# Nanobody variants against a Sphingomonas YozE family protein

The target is a YozE family protein from Sphingomonas, possibly a single domain of it: MYPSAPAIAQPVTDSLPTFYAEEPAIHRQPFGGWLVKQVTHRSEWIANLAKAAKADPGFPKAGDPEEVRKYLSGRGADGDVFEAIDDAEREWERL

The starting nanobody, numbered sequentially rather than by an antibody scheme, is: QVQLQESGGGLVQTGGSLRLSCKASGRTSSILIMAWSRQAPGKQREFVASIFVFGWFKYYSGSVKGRFTVSRDNAKETVYLQMNDLKPEDSAVYYCAARDDGDTDEDPDDYSYWGRGTQVTVSS

Here is the predicted structure of the unmutated complex.
Amino acid sequence: MYPSAPAIAQPVTDSLPTFYAEEPAIHRQPFGGWLVKQVTHRSEWIANLAKAAKADPGFPKAGDPEEVRKYLSGRGADGDVFEAIDDAEREWERL
Amino acid sequence: QVQLQESGGGLVQTGGSLRLSCKASGRTSSILIMAWSRQAPGKQREFVASIFVFGWFKYYSGSVKGRFTVSRDNAKETVYLQMNDLKPEDSAVYYCAARDDGDTDEDPDDYSYWGRGTQVTVSS
């Protein structure tokens, strides 16, 4: 009788193009796919973001940071989520 | 270690609206999911709505979808249930619940913290 939490996973299908800039940014995996794995990140703020994203089967695991922001905005996410996304993007870019 | 206090229940006419509040206190920084459940006399408790931290992921039972809206105010550590177009079958004790992990694929009623409930009565 009780509904279960949504647990439908979405496949991650995109790969990042490789570009060289002044500081090399190697995107070995899409931002969305990387983020959902950060559930034990030392920053509680990023870890909580990751846990919420992992629970959402529609979360864009193949998405770059702007695709993720667009998704969250379209679903009415709290405004403070975008500060957490900014922090997570900085971490991801330094990999 | 987390306390939940519901408020906003009461008597309302069919077709009316009511907003429930649930304030969390204590060690609230670990809460990932807050939810509303309800129980009418002689019935099993049933899930109503849930909301994850950051607010974008919300889930509703089929019986309330389109009529009820769950929301949260992080600054006040409060979750709301806006109930519109109320019907006599919505009459129940409404409970607030919370859990501090993201594993919700098992039992939707598996929450670590529960409030005492607030009565909602919808008259015909």

All structures and effects on binding described here are computed predictions, not laboratory measurements.

## Binder positions 53 to 55

The first step makes the binder replacements F54L, G55K and D109E, and the variant ranks lower than the starting design, which is kept. In CDR2, the original F54 rests against target N48, L49, D80 and V81 and forms a backbone-to-backbone hydrogen bond with target D78, which G55 grazes. E109 replaces a CDR3 residue with no lasting target contact. The variant cannot be placed reliably on the target, so its contacts are unknown. Losing the ring at 54 or crowding position 55 could each be responsible.

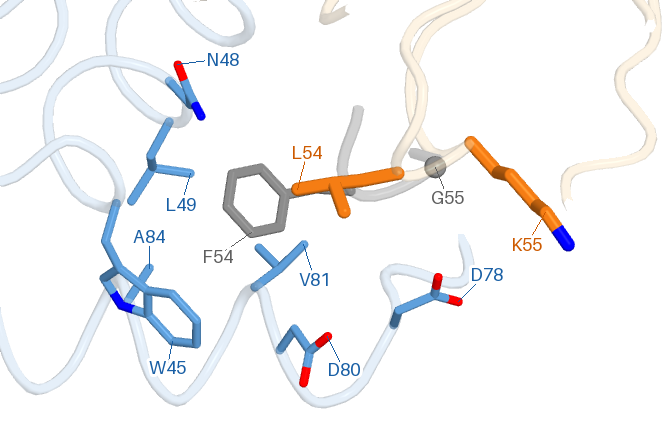
F54L and G55K near target W45, N48, L49, D78, D80, V81 and A84, with old side chains gray, new ones orange and target residues blue. Here and below, any dashes link polar atoms that lie close in one sampled model; a bond that most other predictions lack is treated as absent in the text.

Next, V53E, G55M and P108S give a poorer predicted binder and are dropped. Binder V53 lightly brushes target N48, while P108 in CDR3 has no consistent contact. The variant's pose is again uncertain. A charge in place of the small hydrophobic valine may be costly, as may a long side chain in place of glycine.

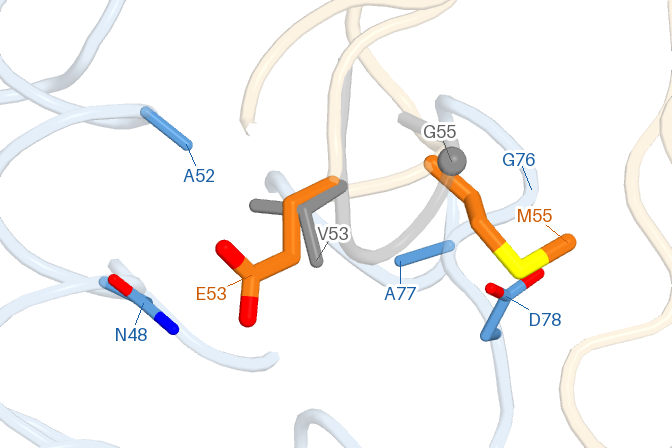
G55M and V53E laid onto the earlier design's pose, with target N48, A52, G76, A77 and D78.

The pair V53L and D105R also ranks worse, so the starting design remains the best design so far. Binder D105, in CDR3, makes no lasting target contact, and no dependable pose emerges for the variant. Leucine keeps position 53 hydrophobic but branches farther from the backbone than valine. Any effect of that shape cannot be separated from the charge reversal at 105.

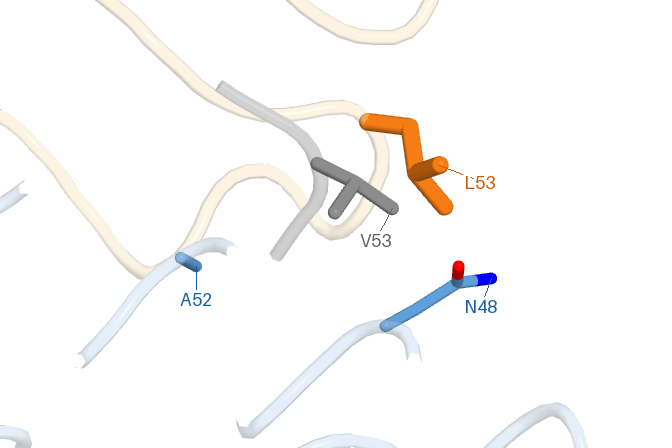
V53L beside target N48 and A52.

## CDR2 along target residues 48 to 57

With V53I, F57I and R99K, the nanobody is predicted to bind much more tightly, and all three are carried forward. Isoleucine keeps valine's branch next to the backbone and adds a carbon, turning the light touch on target N48 into close packing, although binder F54 loses that contact. Binder I57 lies against target A52 and D56, where phenylalanine covered A55, D56 and P57. K99, like the arginine before it, stays uninvolved with the target.

Nearby in CDR3, binder D101 gains a hydrogen bond involving backbone with target K51, but also approaches the like-charged target E44. A closer fit of both isoleucines against the target helix is a plausible source of the gain, though neither is tested alone.

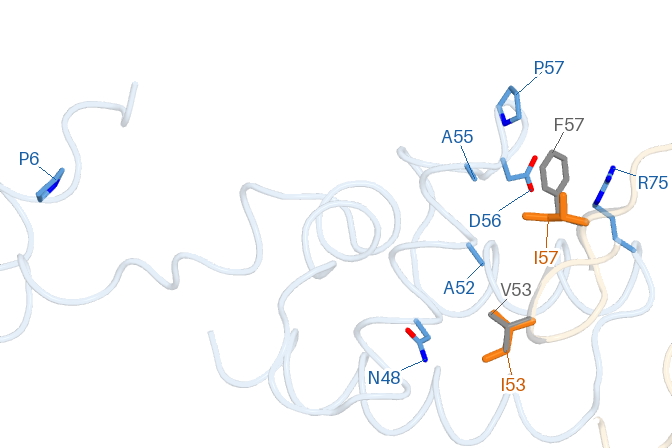
F57I and V53I with target P6, N48, A52, A55, D56, P57 and R75.

Adding S29I and I57Q leaves the ranking about level, and neither is kept. In CDR1, S29 only skims target E44 and N48, whereas I29 hydrogen-bonds to N48 through backbone. Binder Q57 still lies against target D56, and its amide bonds to the backbone of target A52. Binder D101 loses both its bond to target K51 and its proximity to E44. These changes may offset one another, and position 57 appears able to accept a polar side chain.

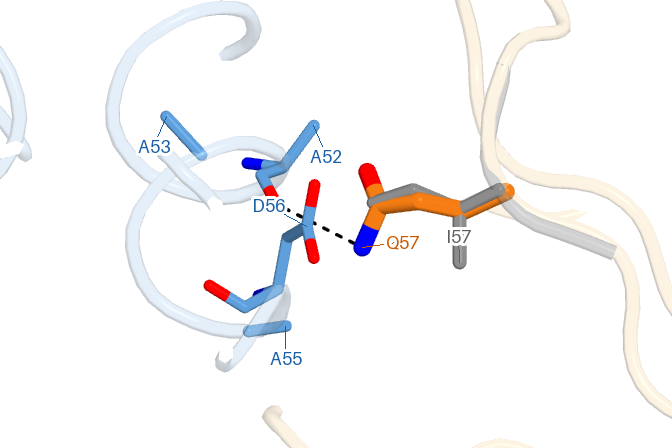
I57Q with target A52, A53, A55 and D56.

The combination F52Q and G55S is computed to be strongly unfavorable and is discarded. In the best design so far, binder F52 covers target A55, and G55 sits in slight contact with target G76 and D78. The variant has no trustworthy placement. Glutamine removes an aromatic surface, while even serine restricts the backbone angles available to glycine, so either could disturb CDR2.

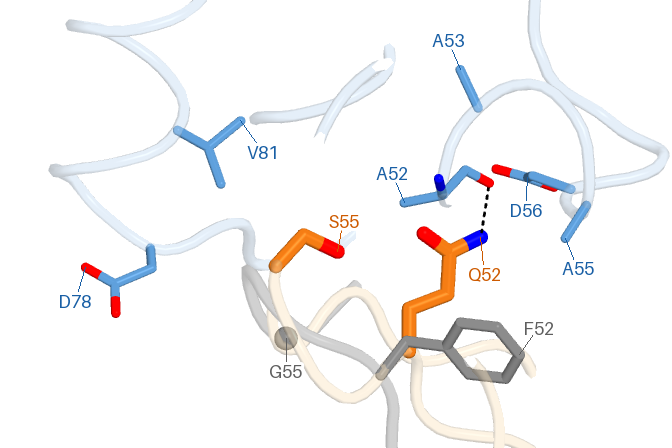
F52Q and G55S with target A52, A53, A55, D56, D78 and V81.

## Target K51 and the loop from G76 to D78

The step introducing K58R and G102I ranks higher and becomes the best design so far. Neither original residue holds a stable target contact. R58 now hydrogen-bonds to the backbone of target R75 and G76, a role suited to arginine's several hydrogen-bond donors. In CDR3, I102 lies against target K51, whose long carbon chain offers a hydrophobic surface.

Binder F54 regains target N48, and binder D101 is no longer close to target E44. In exchange, binder L32 leaves target K51 and binder F52 leaves target A55. Both new side chains may contribute, but their shares are unresolved.

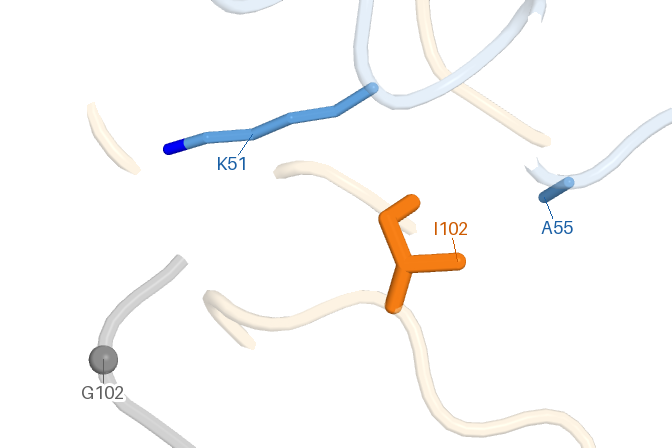
G102I with target K51 and A55, the old binder laid onto the new pose.

Together, S29A, I53V and F54W make a much poorer predicted binder and are not retained. Binder A29 loses serine's faint contacts, and V53 gives up packing against target N48, merely brushing A52. The larger W54 keeps phenylalanine's contacts and adds packing with target W45 and D78, while binder W56 gains a bond involving backbone with target R75. However, the salt bridge between binder framework residue R72 and target D78 disappears. The losses at N48 and D78 may outweigh the additions, showing that broader contact need not improve a prediction.

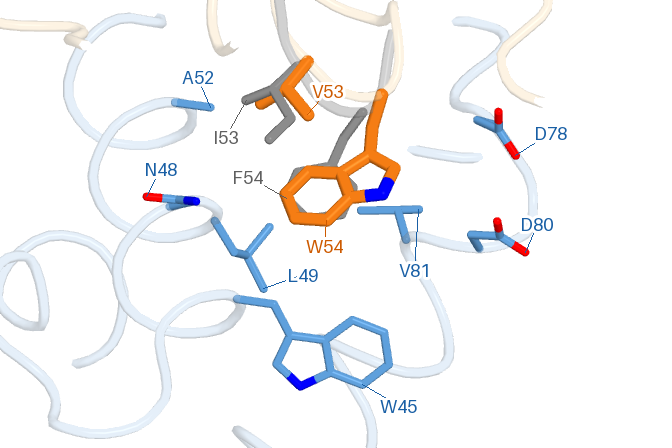
F54W and I53V with target W45, N48, L49, A52, D78, D80 and V81.

## CDR1 near target E44

The CDR1 replacements T28I, S29G and I33V leave predicted binding essentially unchanged and are not adopted. Binder positions 28 and 33 have no persistent target contact before or after, and G29 skims target E44 and N48 just as serine does. The serine hydroxyl therefore seems to add little.

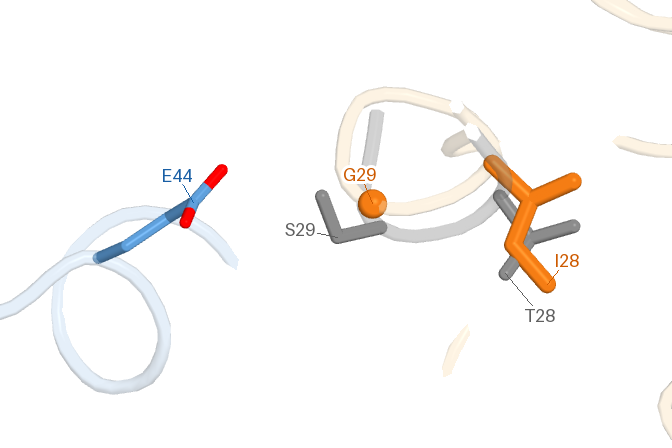
S29G and T28I near target E44.

When S29G and I33V are combined with Y111F, the variant again ranks about the same, and the best design so far stands. The light contacts of binder position 29 persist, and position 33 remains uninvolved. Position 111 in CDR3 has no regular target contact as either tyrosine or phenylalanine, consistent with the neutral result.

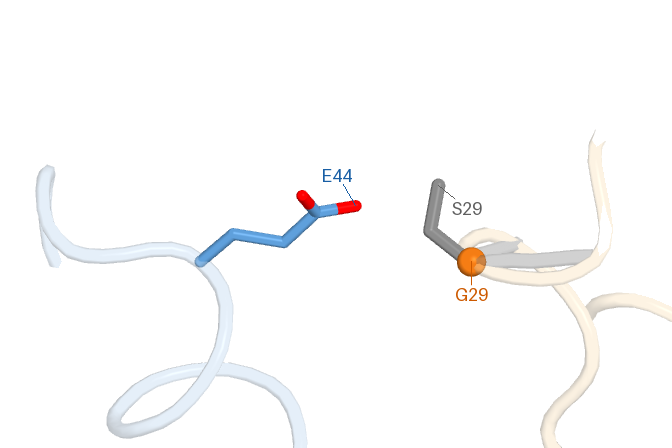
S29G near target E44.

## Binder positions 56 to 58 and CDR3

A variant carrying S29V, R58N and I102F is predicted to bind more weakly and is set aside. Binder V29 keeps the marginal contacts of serine, and F102 extends from target K51 onto A52 and A55. The shorter N58, however, loses arginine's bonds to the backbone of target R75 and G76. Binder R72 also loses its salt bridge to target D78, although binder N74 gains a bond involving backbone with that residue. The lost polar contacts probably count for more than the wider hydrophobic coverage.

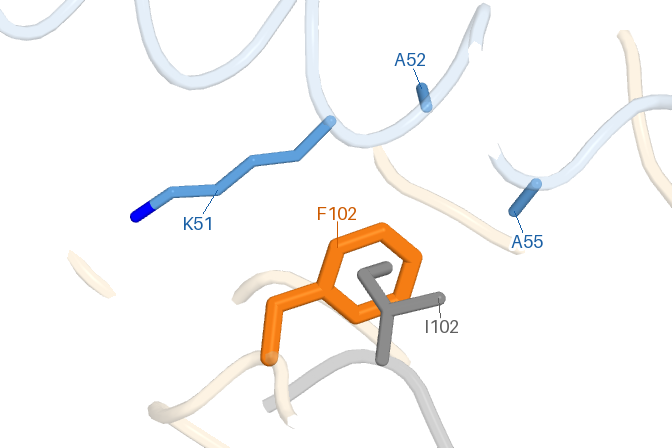
I102F with target K51, A52 and A55.

The replacements W56G, I57M and R58T rank lower and are likewise left out. Binder W56 has the broadest contacts in the interface, lying against target L49, A52, A53, F59, L72, R75 and A77 and hydrogen-bonding to D56. G56 only brushes target R75 and G76. The pose shifts, and binder M57 moves from isoleucine's site to target R75, A77 and V81, while T58 bonds backbone to backbone with R75.

Binder L32 trades target N48 for K51, and binder F52 meets target A52 and A55. Binder I53 loses target N48, and F54 loses its backbone bond to target D78. Methionine appears to fill part of the vacated pocket without fully substituting for the tryptophan ring.

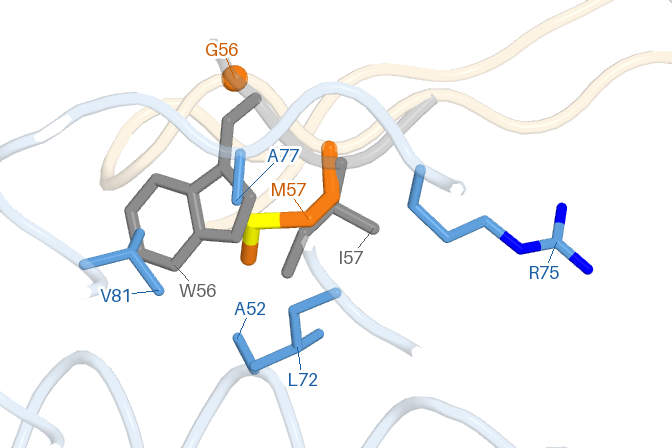
W56G and I57M with target A52, L72, R75, A77 and V81, the old binder laid onto the new pose.

## The CDR2 turn beside target D78

Introducing F54V and G55Y is computed to be highly unfavorable, and the best design so far is unchanged. The variant's position on the target is uncertain. Valine probably cannot span the surface F54 covers, from target N48 and L49 to D80 and V81. Tyrosine also adds bulk where binder G55 passes close to target R75, G76, A77 and D78.

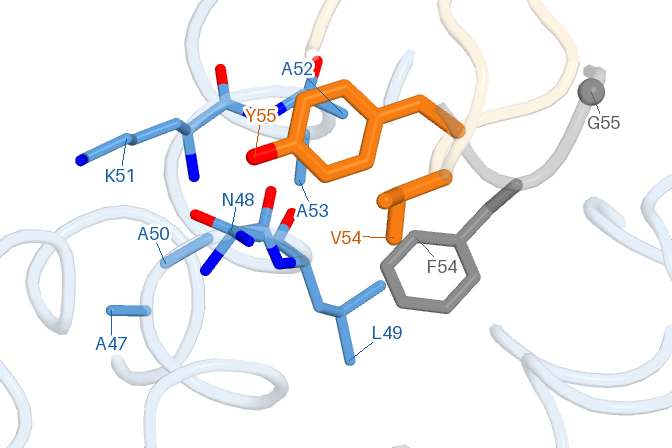
F54V and G55Y laid onto the earlier design's pose, with target A47, N48, L49, A50, K51, A52 and A53.

With S29W, F54Y and G55D, the design ranks far worse and is dropped. No reliable pose is available to explain why. Binder W29 adds bulk at a lightly contacting site, Y54 adds a hydroxyl to a ring that sat against hydrophobic target L49 and V81, and D55 could bring negative charge near target D78.

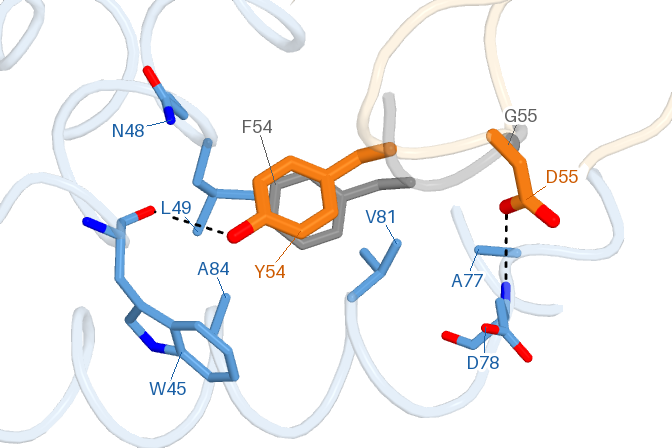
F54Y and G55D with target W45, N48, L49, A77, D78, V81 and A84.

The set S29N, G55R and R58G is predicted to bind much more weakly and is not carried forward. Binder R55 forms a salt bridge with target D78, but the pose shifts. G58 retains only a backbone-mediated bond to target R75, and N29 loses serine's slight contacts. Binder W56 gains target V81, while binder L32 leaves target N48 and binder I57 leaves target A52 and D56. Even a complementary charge at 55 does not rescue this combination, perhaps because the turn needs glycine or because R58 is gone.

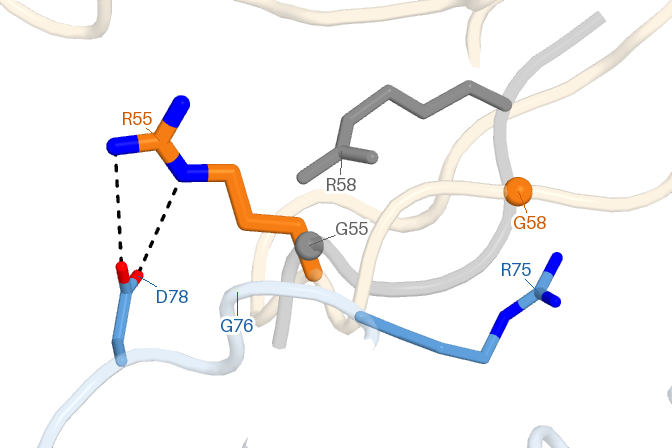
G55R and R58G with target R75, G76 and D78.

The variant with L32D, F54Y and G55L ranks far lower and is discarded. Its pose, too, is unresolved. Aspartate puts a charge where binder L32 rested against target N48, while Y54 and L55 alter the ring and glycine that face the target around D78. The individual effects cannot be distinguished.

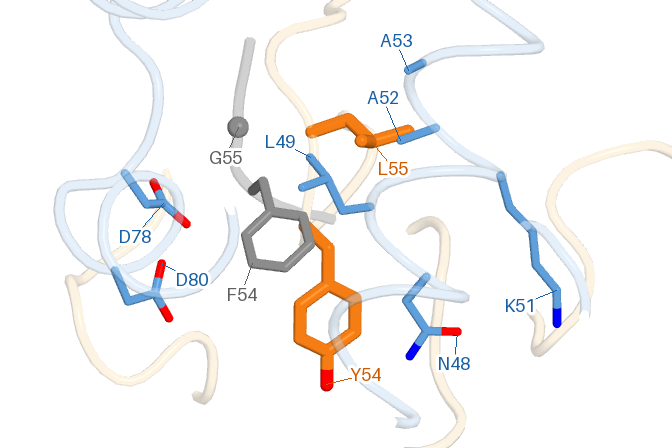
F54Y and G55L laid onto the earlier design's pose, with target N48, L49, K51, A52, A53, D78 and D80.

## What the predictions favor

The best design overall carries V53I, F57I, K58R, R99K and G102I. It ranks far higher than the start, and its interface is predicted with confidence.

Its sequence is: QVQLQESGGGLVQTGGSLRLSCKASGRTSSILIMAWSRQAPGKQREFVASIFIFGWIRYYSGSVKGRFTVSRDNAKETVYLQMNDLKPEDSAVYYCAAKDDIDTDEDPDDYSYWGRGTQVTVSS

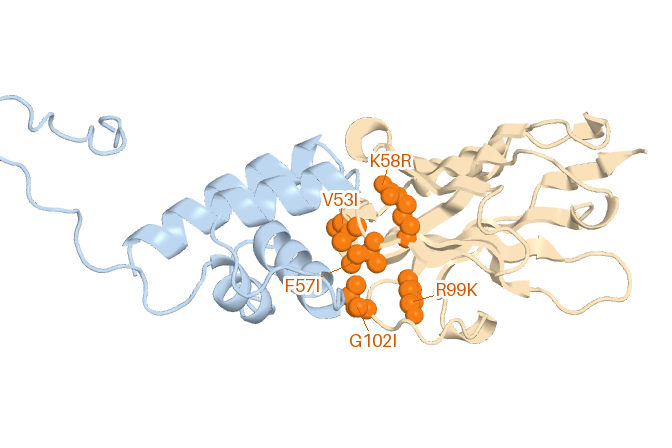
The final complex, with the target pale blue, the binder pale orange and side chains that differ from the start as orange spheres.

The predictions favor an interface carried by CDR2. Binder W56 supplies a large ring for the pocket around target L49, F59 and L72 and bonds to target D56. Binder F54 covers target L49 and V81, with its backbone paired to D78. Between them, glycine is preferred: every variant replacing G55 ranks lower, whatever the size or charge, suggesting a backbone or space constraint. The same pattern holds for replacing F54, although neither position is changed alone.

Around this core, the predictions favor aliphatic side chains along the target helix: binder L32 and I53 against target N48, I57 against A52 and D56, and I102 against K51. Polar contacts hold the other side, with binder R58 reaching the backbone of target R75 and G76, and framework R72 and N74 engaging target D78 and D80, respectively. Binder positions 28, 29, 33 and 111 tolerate some variation, and glutamine appears acceptable at 57. The changes to avoid are removing the ring at 56, adding a side chain at 55, shortening R58, and enlarging aromatic contacts at the expense of the salt bridge to target D78.